Researcher: The target's only tryptophan lies on a strand of the binding site, near an acidic loop. The protein is a cold-shock protein from Alphaproteobacteria, possibly just one domain: MASHHPTYRRLTGLLRLNGRSAVLETGDGELIFLVSEDDLAPFQDQQVVAEGQMAGPDRLTLTWIAPASA

The starting antibody Fv has heavy (HC) and light (LC) chains, each numbered sequentially: VH: DVKLQESGGGSVKLGGSLKLSCVVSGFTVSNYGMSWVRQTPEKRLELVAVIRVGGDTTYYPDNVKGRFTISRDNAENTLYLQMSSLKSEDTALYYCARHTKTAQLMLYWGQGTSVTVSS VL: DIQLTQSPASLAVSLGQRATISCRASQSLSESLSKFLHWYQHKPGQPPKLLIKYLSKLQSGVPARFSGSGSGTDFTLNIHPVEEEDTATYYCQHNYGNKTTFGGGTKLEIK

Structure prediction before any mutation:
């Protein structure tokens, strides 16, 4: 079921970790900061699918992430 | 403390239906991805169903798709597995599991509830 | 889909020795995808317990005598030194998109 909340998003992109920042580079060139309590190092430098609640225009509070090539 | 308790298992005839429940405490059921995983009599572990945060996105492997439905009720803090058209290969011990916050790692598991499907 | 084949099916190890459990993927995993290989411990009468996540990271509360490694198709759980409480069935798992695949299990007994 699509999200009942208009701020819930499912985004695909390349995950980059830069210090404490996790940034998703989408296919259309946007940069979305991922907010997560989990260590995202296993996902670095991979195409991923990320789901979560938008916490601002460029910020997603992450609820699910998986490699996109799967 | 995180706790999960399954119930609703039992003996059922081929083609029958059964609804399993998993009451959770120590967290809100809708804030985490959850799974049902079963252990067969041969001691194999098999994913049965996944429900994710956000719009109740679900996933089922092909061998149960169309027969099983995962759902949850926030007011009861309970996860469900509705099983229909049961087959002998569905005989198993059924666990519910809570994922880690963002990944499909099954961090907390319940004690399991046994389902036996007989002719 | 990736299938996981564990060997041996059962293993008996003397107290204090090393147990080595193998998990083989049906196709070679890139370095990045190999990180999504995890291990669970399952003692009879108890629920499964996450042991090692992301190939080699110990889950909180797991003793340092457990270790995981591997690449490509070949992944290994090592237990050294083995203790009596380690009697269990061990499962590898790979998360792959929306799919979770478990190995067939390896039963470890302390002789």
């Amino acid at each position: 079921m699509a999200s009942h909340h208009p701020t819930y998003r499912r985004l695909t992109g390349l995950l980059r970790l830069n210090g404490r920042s996790a940034v998703l580079e989408t296919g259309d060139g946007e940069l979305i900061f991922l907010v997560s309590e989990d260590d995202l190092a296993p996902f670095q430098d991979q195409q991923v699918v990320a789901e979560g609640q938008m916490a601002g225009p460029d910020r997603l509070t992450l609820t699910w992430i998986a490699p996109a090539s799967a | 403390d995180v706790k999960l308790q399954e119930s609703g298992g039992g003996s059922v005839k081929l083609g029958g239906s059964l609804k399993l429940s998993c009451v959770v405490s120590g967290f809100t059921v809708s804030n985490y991805g959850m799974s049902w995983v079963r252990q067969t009599p041969e001691k194999r572990l098999e994913l049965v169903a996944v429900i994710r945060v956000g719009g109740d996105t679900t996933y089922y492997p092909d061998n149960v798709k169309g027969r099983f439905t995962i759902s949850r009720d926030n007011a009861e803090n309970t996860l469900y597995l509705q099983m229909s058209s049961l087959k002998s290969e569905d005989t198993a011990l059924y666990y519910c599991a809570r994922h880690t916050k963002t990944a499909q790692l099954m961090l907390y598991w319940g004690q399991g509830t046994s389902v036996t499907v007989s002719s | 889909d990736i299938q996981l084949t564990q060997s041996p099916a059962s293993l008996a190890v003397s107290l204090g020795q090393r147990a080595t459990i193998s998990c083989r993927a049906s196709q070679s995993l890139s370095e990045s995808l190999s990180k999504f290989l995890h291990w669970y411990q399952h003692k009879p009468g108890q629920p499964p317990k996450l042991l090692i996540k992301y190939l080699s990271k110990l889950q909180s509360g797991v003793p340092a005598r457990f270790s995981g490694s591997g690449s490509g198709t070949d992944f290994t759980l090592n237990i050294h030194p083995v203790e009596e409480e380690d009697t269990a069935t061990y499962y590898c798992q790979h998360n792959y998109g929306n799919k979770t695949t478990f190995g067939g299990g390896t039963k470890l007994e302390i002789k």

How are candidates judged?

Modeller: Every structure is predicted, and every verdict on binding is computed from it rather than measured. Residues without an HC or LC label belong to the target.

Researcher: What comes of HC arginine 52 to isoleucine, in CDR-H2, with LC lysine 35 to tyrosine, in CDR-L1?

Modeller: The modelled interface deteriorates sharply, leaving no reliable pose. HC Arg52 normally forms a salt bridge with Glu51 and rests on Trp64, despite the like charge of Arg10 nearby. LC Lys35 touches Pro42. Isoleucine cannot pair with glutamate, but either edit could be responsible.

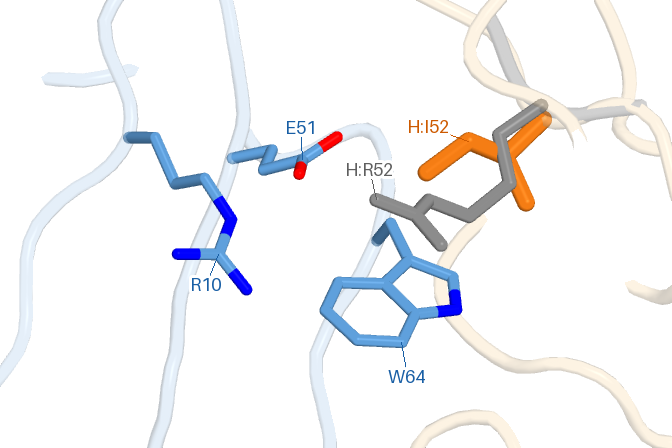
HC arginine 52 to isoleucine, overlaid on the earlier pose near Arg10, Glu51 and Trp64, with the old side chain gray, the new orange and the target blue. These views use one predicted model apiece and draw its polar contacts as dashes; the text counts only contacts that most of the models share.

Researcher: And HC lysine 101 to leucine and threonine 102 to lysine, in CDR-H3, with LC phenylalanine 36 to leucine?

Modeller: These are expected to hurt badly, and no dependable pose emerges. HC Lys101 only grazes the target, but HC Thr102 hydrogen-bonds to Asp38 and Ile65, while LC Phe36 covers Pro42, Phe43 and Pro67. Disturbing both anchors may be too much.

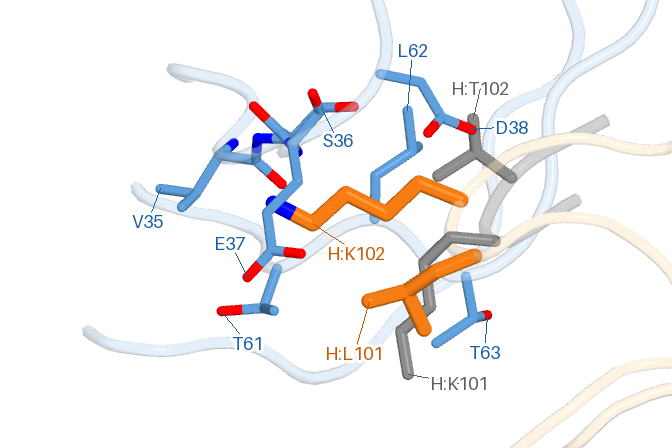
HC lysine 101 to leucine and threonine 102 to lysine, overlaid on the earlier pose near Asp38 and Leu62.

Researcher: What about HC arginine 52 to histidine with LC asparagine 98 to serine, in CDR-L3?

Modeller: The modelled interface holds about level, so the start remains the current lead. Histidine replaces the Glu51 salt bridge with a hydrogen bond and still meets Trp64, suggesting that a polar ring can serve here. LC position 98 merely brushes Trp64 either way.

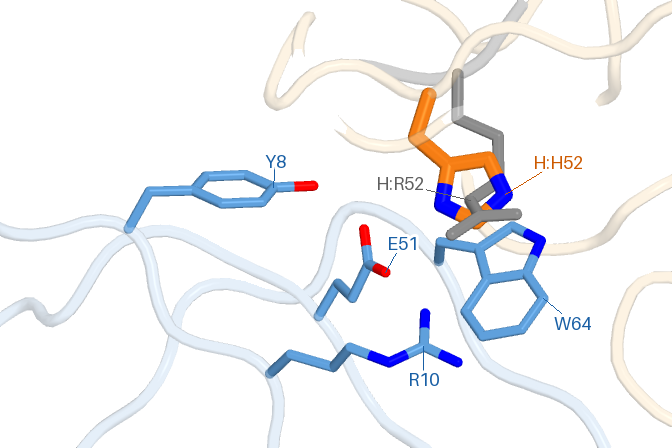
HC arginine 52 to histidine, with Arg10, Glu51 and Trp64.

Researcher: Suppose we take HC threonine 102 to histidine, HC alanine 103 to arginine and LC tyrosine 96 to leucine?

Modeller: Predicted binding hardly changes, and none is kept. HC His102 retains the Ile65 backbone bond but trades hydrogen bonds to Asp38 for bonds to Ser36 and Leu62. HC Arg103 reaches Phe43, Ile65 and Ala66, and LC Leu96 meets Pro67, without net benefit.

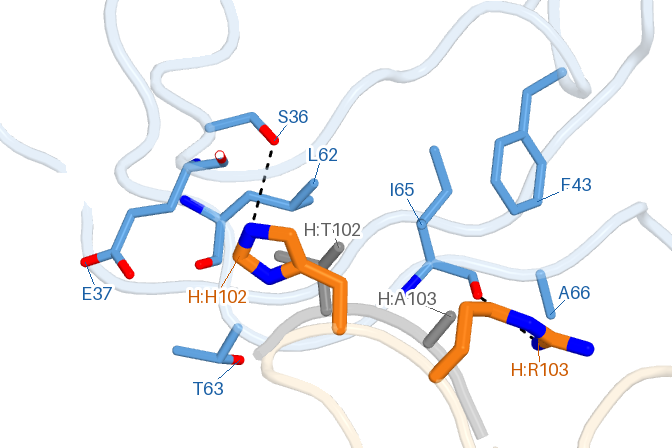
HC threonine 102 to histidine and alanine 103 to arginine, with Ser36, Phe43 and Ile65.

Researcher: How about HC glycine 33 to alanine, histidine 99 to tyrosine and threonine 102 to proline?

Modeller: The modelled interface improves greatly, making this the current lead. HC Pro102 gives up threonine's hydrogen bonds to Asp38 and nestles against Ser36 and the strand from Leu62 to Ile65. The HC Lys101 backbone now bonds with Glu37 and Asp38. Proline's rigid ring may both fill the site and brace CDR-H3. HC positions 33 and 99 make no lasting contact, though they could contribute indirectly.

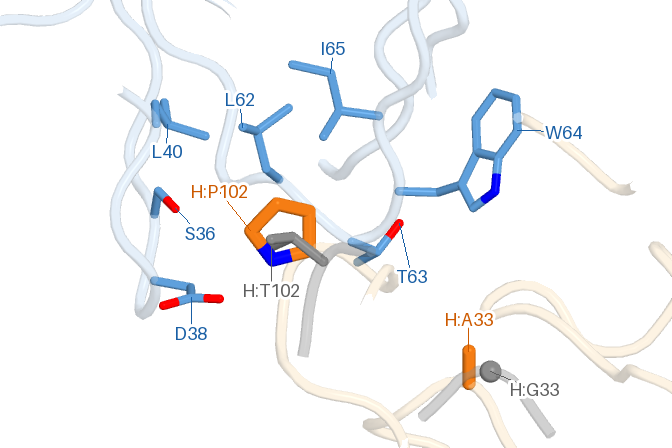
HC threonine 102 to proline and glycine 33 to alanine, with Ser36 and Leu62 through Ile65.

Researcher: What follows from HC threonine 100 to proline, with LC tyrosine 54 to methionine and tyrosine 96 to phenylalanine?

Modeller: They are predicted to destabilize the complex severely, with no trustworthy pose. In the current lead, LC Tyr54 of CDR-L2 lies against Pro42, LC Tyr96 meets Pro67, and HC Thr100 skims Asp38. Aromatic rings stack well on proline, so losing one may matter, as may further constraining CDR-H3.

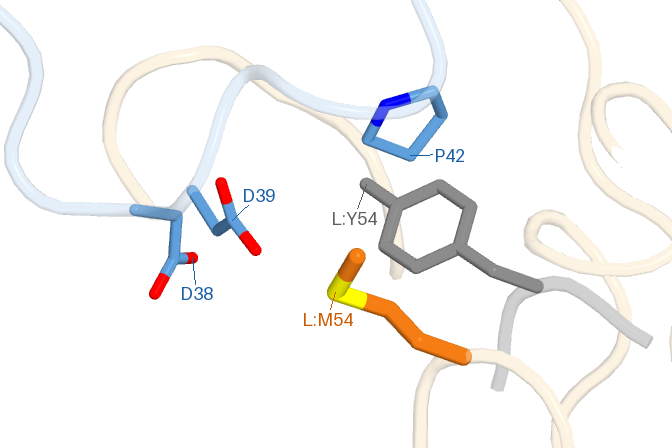
LC tyrosine 54 to methionine, with Asp38, Asp39 and Pro42.

Researcher: And HC lysine 101 to asparagine with LC tyrosine 54 to phenylalanine?

Modeller: This pair is expected to help, and becomes the current lead. HC Asn101 releases Glu37 but keeps the Asp38 backbone bond and Thr63 contact. LC Phe54 still covers Pro42. HC Thr100 gains a hydrogen bond to Asp38, and HC Pro102 adds Asp38 and Leu40. The loop seems better seated, though neither edit can be credited alone.

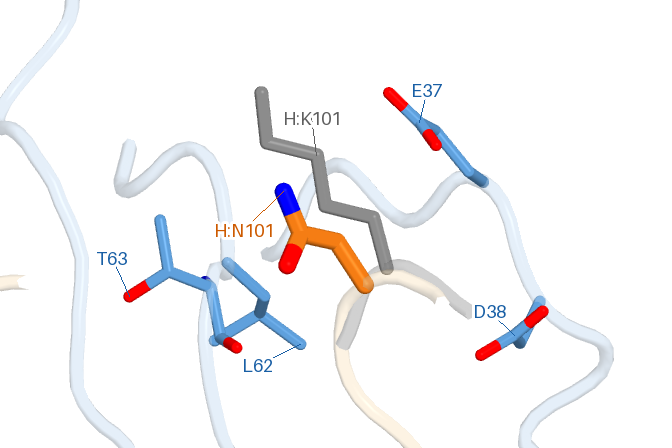
HC lysine 101 to asparagine, with Glu37, Asp38 and Thr63.

Researcher: What of HC valine 53 to proline and threonine 57 to serine, in CDR-H2, with LC phenylalanine 54 to tyrosine?

Modeller: By the model, this candidate is far less likely to bind. HC Pro53 keeps valine's contacts with Tyr8 and Thr63, and HC position 57 stays clear of the target. LC Tyr54 hydrogen-bonds to Asp38, while HC residues 100 to 102 lose their hold on it. The restored hydroxyl may compete with CDR-H3.

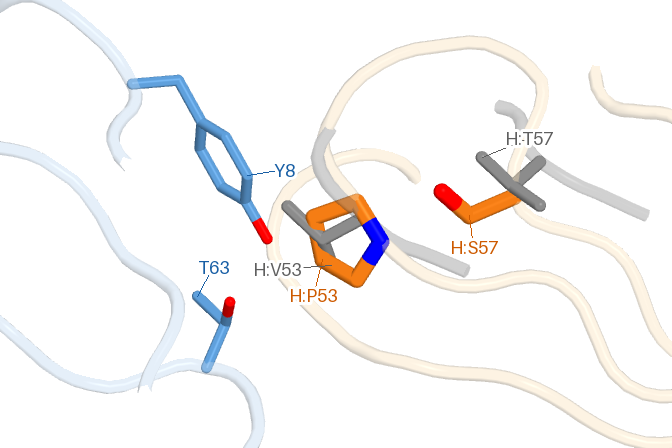
HC valine 53 to proline and threonine 57 to serine, with Tyr8 and Thr63.

Researcher: Then HC glycine 55 to aspartate, HC alanine 103 to glycine and LC asparagine 98 to aspartate?

Modeller: A steep deterioration is predicted. HC Ala103 contacts Asp38 and Phe43, whereas glycine pairs with the Thr63 and Ile65 backbone. LC Asp98 gains a salt bridge to Arg10, and HC Asp55 grazes Tyr8. Packing on Trp64 grows, but hydrogen bonds to Glu37 and Asp38 disappear.

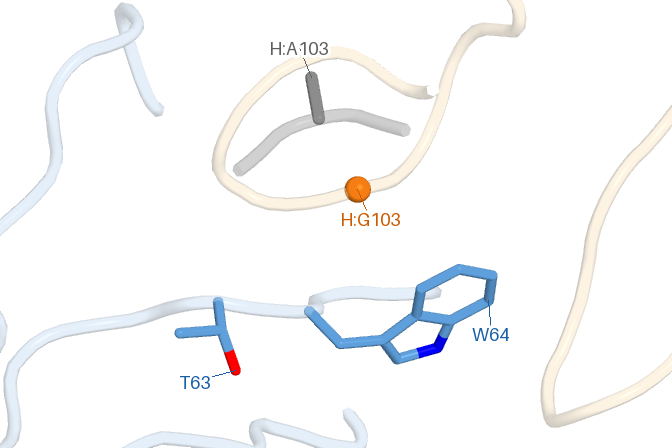
HC alanine 103 to glycine, with the old binder overlaid on the new pose near Thr63 and Trp64.

Researcher: What if we use just HC alanine 103 to glycine and LC asparagine 98 to aspartate?

Modeller: The modelled interface still deteriorates, though less, implying that HC Asp55 adds a cost. The pose shifts, with the same salt bridge and Trp64 packing, while HC Tyr32 loses its bond to Glu37 and HC Thr100 its bond to Asp38. Those gains apparently cannot replace a grip on the acidic loop.

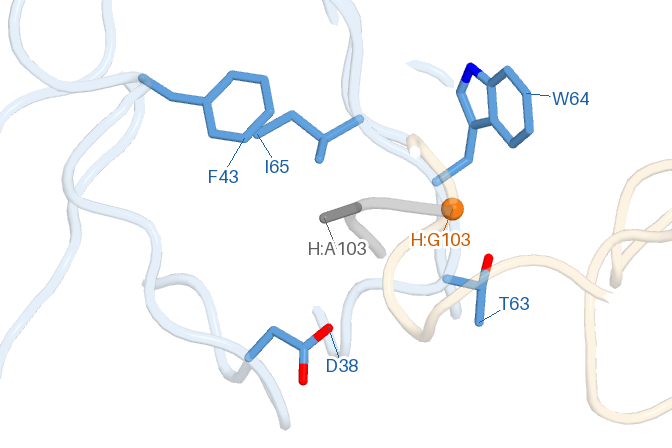
HC alanine 103 to glycine, with Asp38, Phe43, Thr63 and Ile65.

Researcher: How do HC threonine 57 to serine and asparagine 101 to leucine fare?

Modeller: They are expected to hurt considerably. Leucine preserves asparagine's contacts with Asp38 and Thr63, and serine makes no lasting contact, so local changes explain little. Elsewhere, HC Tyr32 loses its bond to Glu37, and LC Tyr96 its bond to the Pro67 backbone.

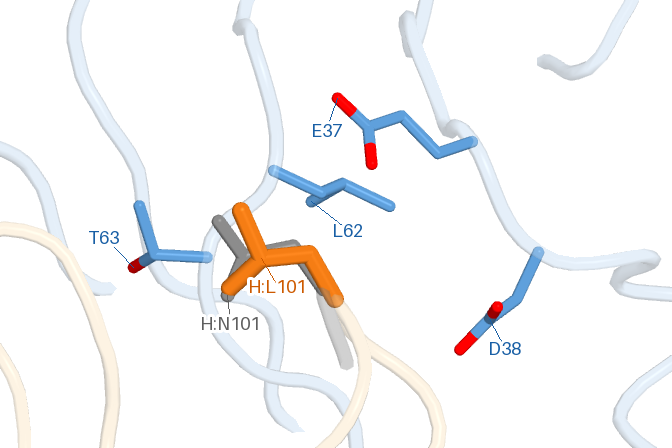
HC asparagine 101 to leucine, with Glu37, Asp38 and Thr63.

Researcher: And HC tyrosine 32 to phenylalanine, in CDR-H1, with HC valine 53 to threonine and LC lysine 57 to aspartate?

Modeller: Binding becomes less likely in the model. Without its hydroxyl, HC Phe32 cannot hydrogen-bond to Glu37, and LC Asp57 forfeits lysine's salt bridge with Asp39. New hydrogen bonds from HC Thr53 to Tyr8 and Thr63 seem not to compensate.

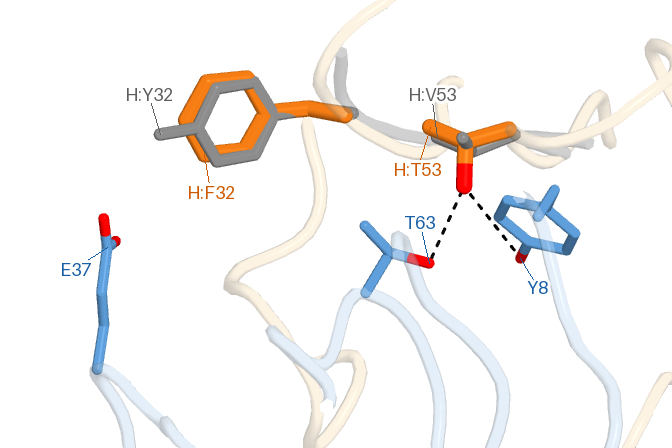
HC valine 53 to threonine and tyrosine 32 to phenylalanine, with Tyr8, Glu37 and Thr63.

Researcher: What about pairing HC asparagine 101 to leucine with HC alanine 103 to glycine?

Modeller: That is predicted to destabilize the complex. Both positions lose their backbone bonds to Asp38, with leucine lying against Glu37 and Thr63 and glycine bonding to Thr63. Again, extra Trp64 packing accompanies fewer bonds to the acidic loop.

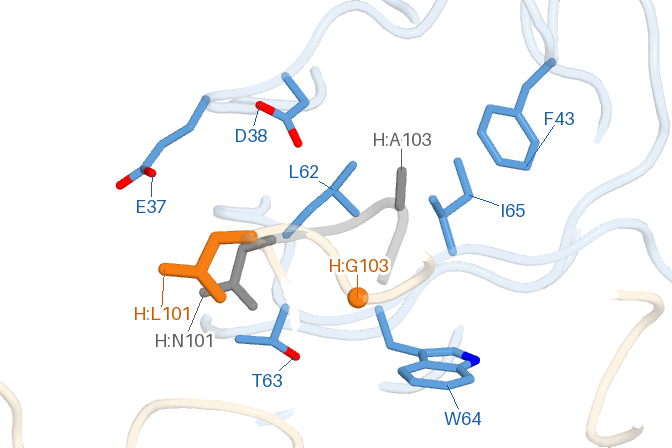
HC asparagine 101 to leucine and alanine 103 to glycine, with Glu37, Asp38 and Thr63.

Researcher: And HC leucine 105 to glutamine, with LC phenylalanine 36 to tyrosine and lysine 57 to arginine?

Modeller: The modelled interface deteriorates. LC Tyr36 keeps Phe43 and Pro67 and adds a bond to Gln46, while LC Arg57 keeps Asp39 and reaches Pro42. HC position 105 stays off the target. LC Tyr96 loses its Pro67 backbone bond, but the contacts offer no clear cause.

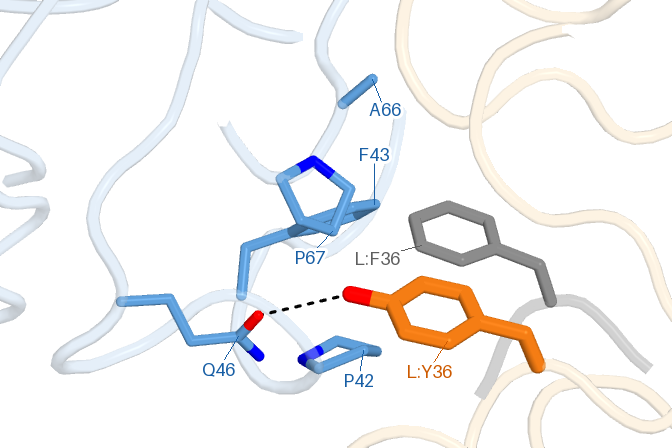
LC phenylalanine 36 to tyrosine, with Phe43, Gln46 and Pro67.

Researcher: What happens with HC proline 102 to isoleucine, LC serine 32 to aspartate and LC tyrosine 96 to histidine?

Modeller: Expected binding falls sharply. Isoleucine lacks proline's contacts with Thr63 and Trp64 and its backbone bond to Ile65, and its neighbours lose bonds to Asp38. LC His96 touches Ala70 instead of gripping Ala66, Pro67 and Ser69, while LC Asp32 settles against Gln46. Hydrophobicity alone may not suffice at HC position 102.

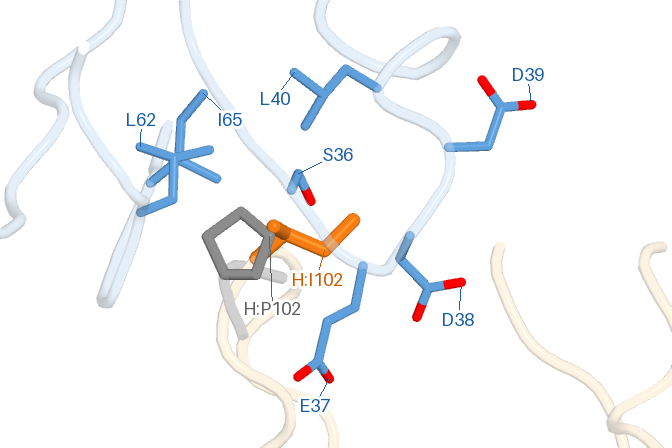
HC proline 102 to isoleucine, with Ser36, Asp38, Leu62 and Ile65.

Researcher: Which design is best overall?

Modeller: The one carrying HC Ala33, Tyr99, Asn101 and Pro102 with LC Phe54. It is predicted to bind far better than the start, with moderate confidence in its interface: VH: DVKLQESGGGSVKLGGSLKLSCVVSGFTVSNYAMSWVRQTPEKRLELVAVIRVGGDTTYYPDNVKGRFTISRDNAENTLYLQMSSLKSEDTALYYCARYTNPAQLMLYWGQGTSVTVSS VL: DIQLTQSPASLAVSLGQRATISCRASQSLSESLSKFLHWYQHKPGQPPKLLIKFLSKLQSGVPARFSGSGSGTDFTLNIHPVEEEDTATYYCQHNYGNKTTFGGGTKLEIK

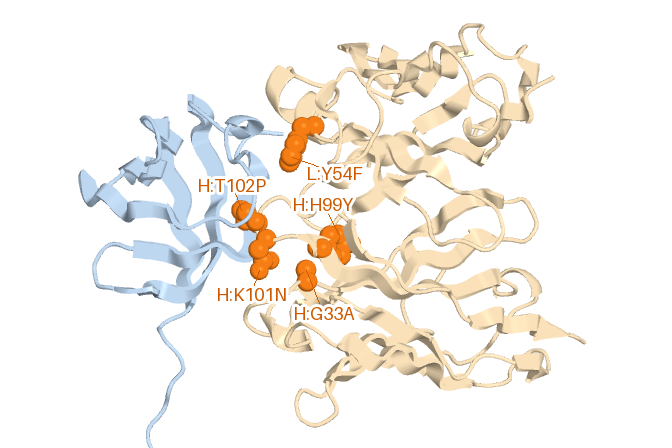
The final complex, with the target pale blue, the binder pale orange and changed side chains as orange spheres.

Researcher: So what does this target want?

Modeller: The predictions favor a compact, rigid HC Pro102 between the acidic loop and the Trp64 strand, with HC Thr100, Asn101 and Ala103 hydrogen-bonding to Asp38. Around it, they favor the HC Tyr32 hydroxyl for Glu37, a positive LC Lys57 for Asp39, a hydrogen-bond donor at HC position 52 for Glu51, and HC Val53 against Tyr8. Aromatic LC Phe36, Phe54 and Tyr96 cover Pro42, Phe43 and Pro67.

Most edits come in groups, so individual effects remain uncertain. Still, the predictions argue against HC Gly103, HC Leu101, HC Asp55, and new contacts bought by loosening the hold on Glu37, Asp38 and Asp39.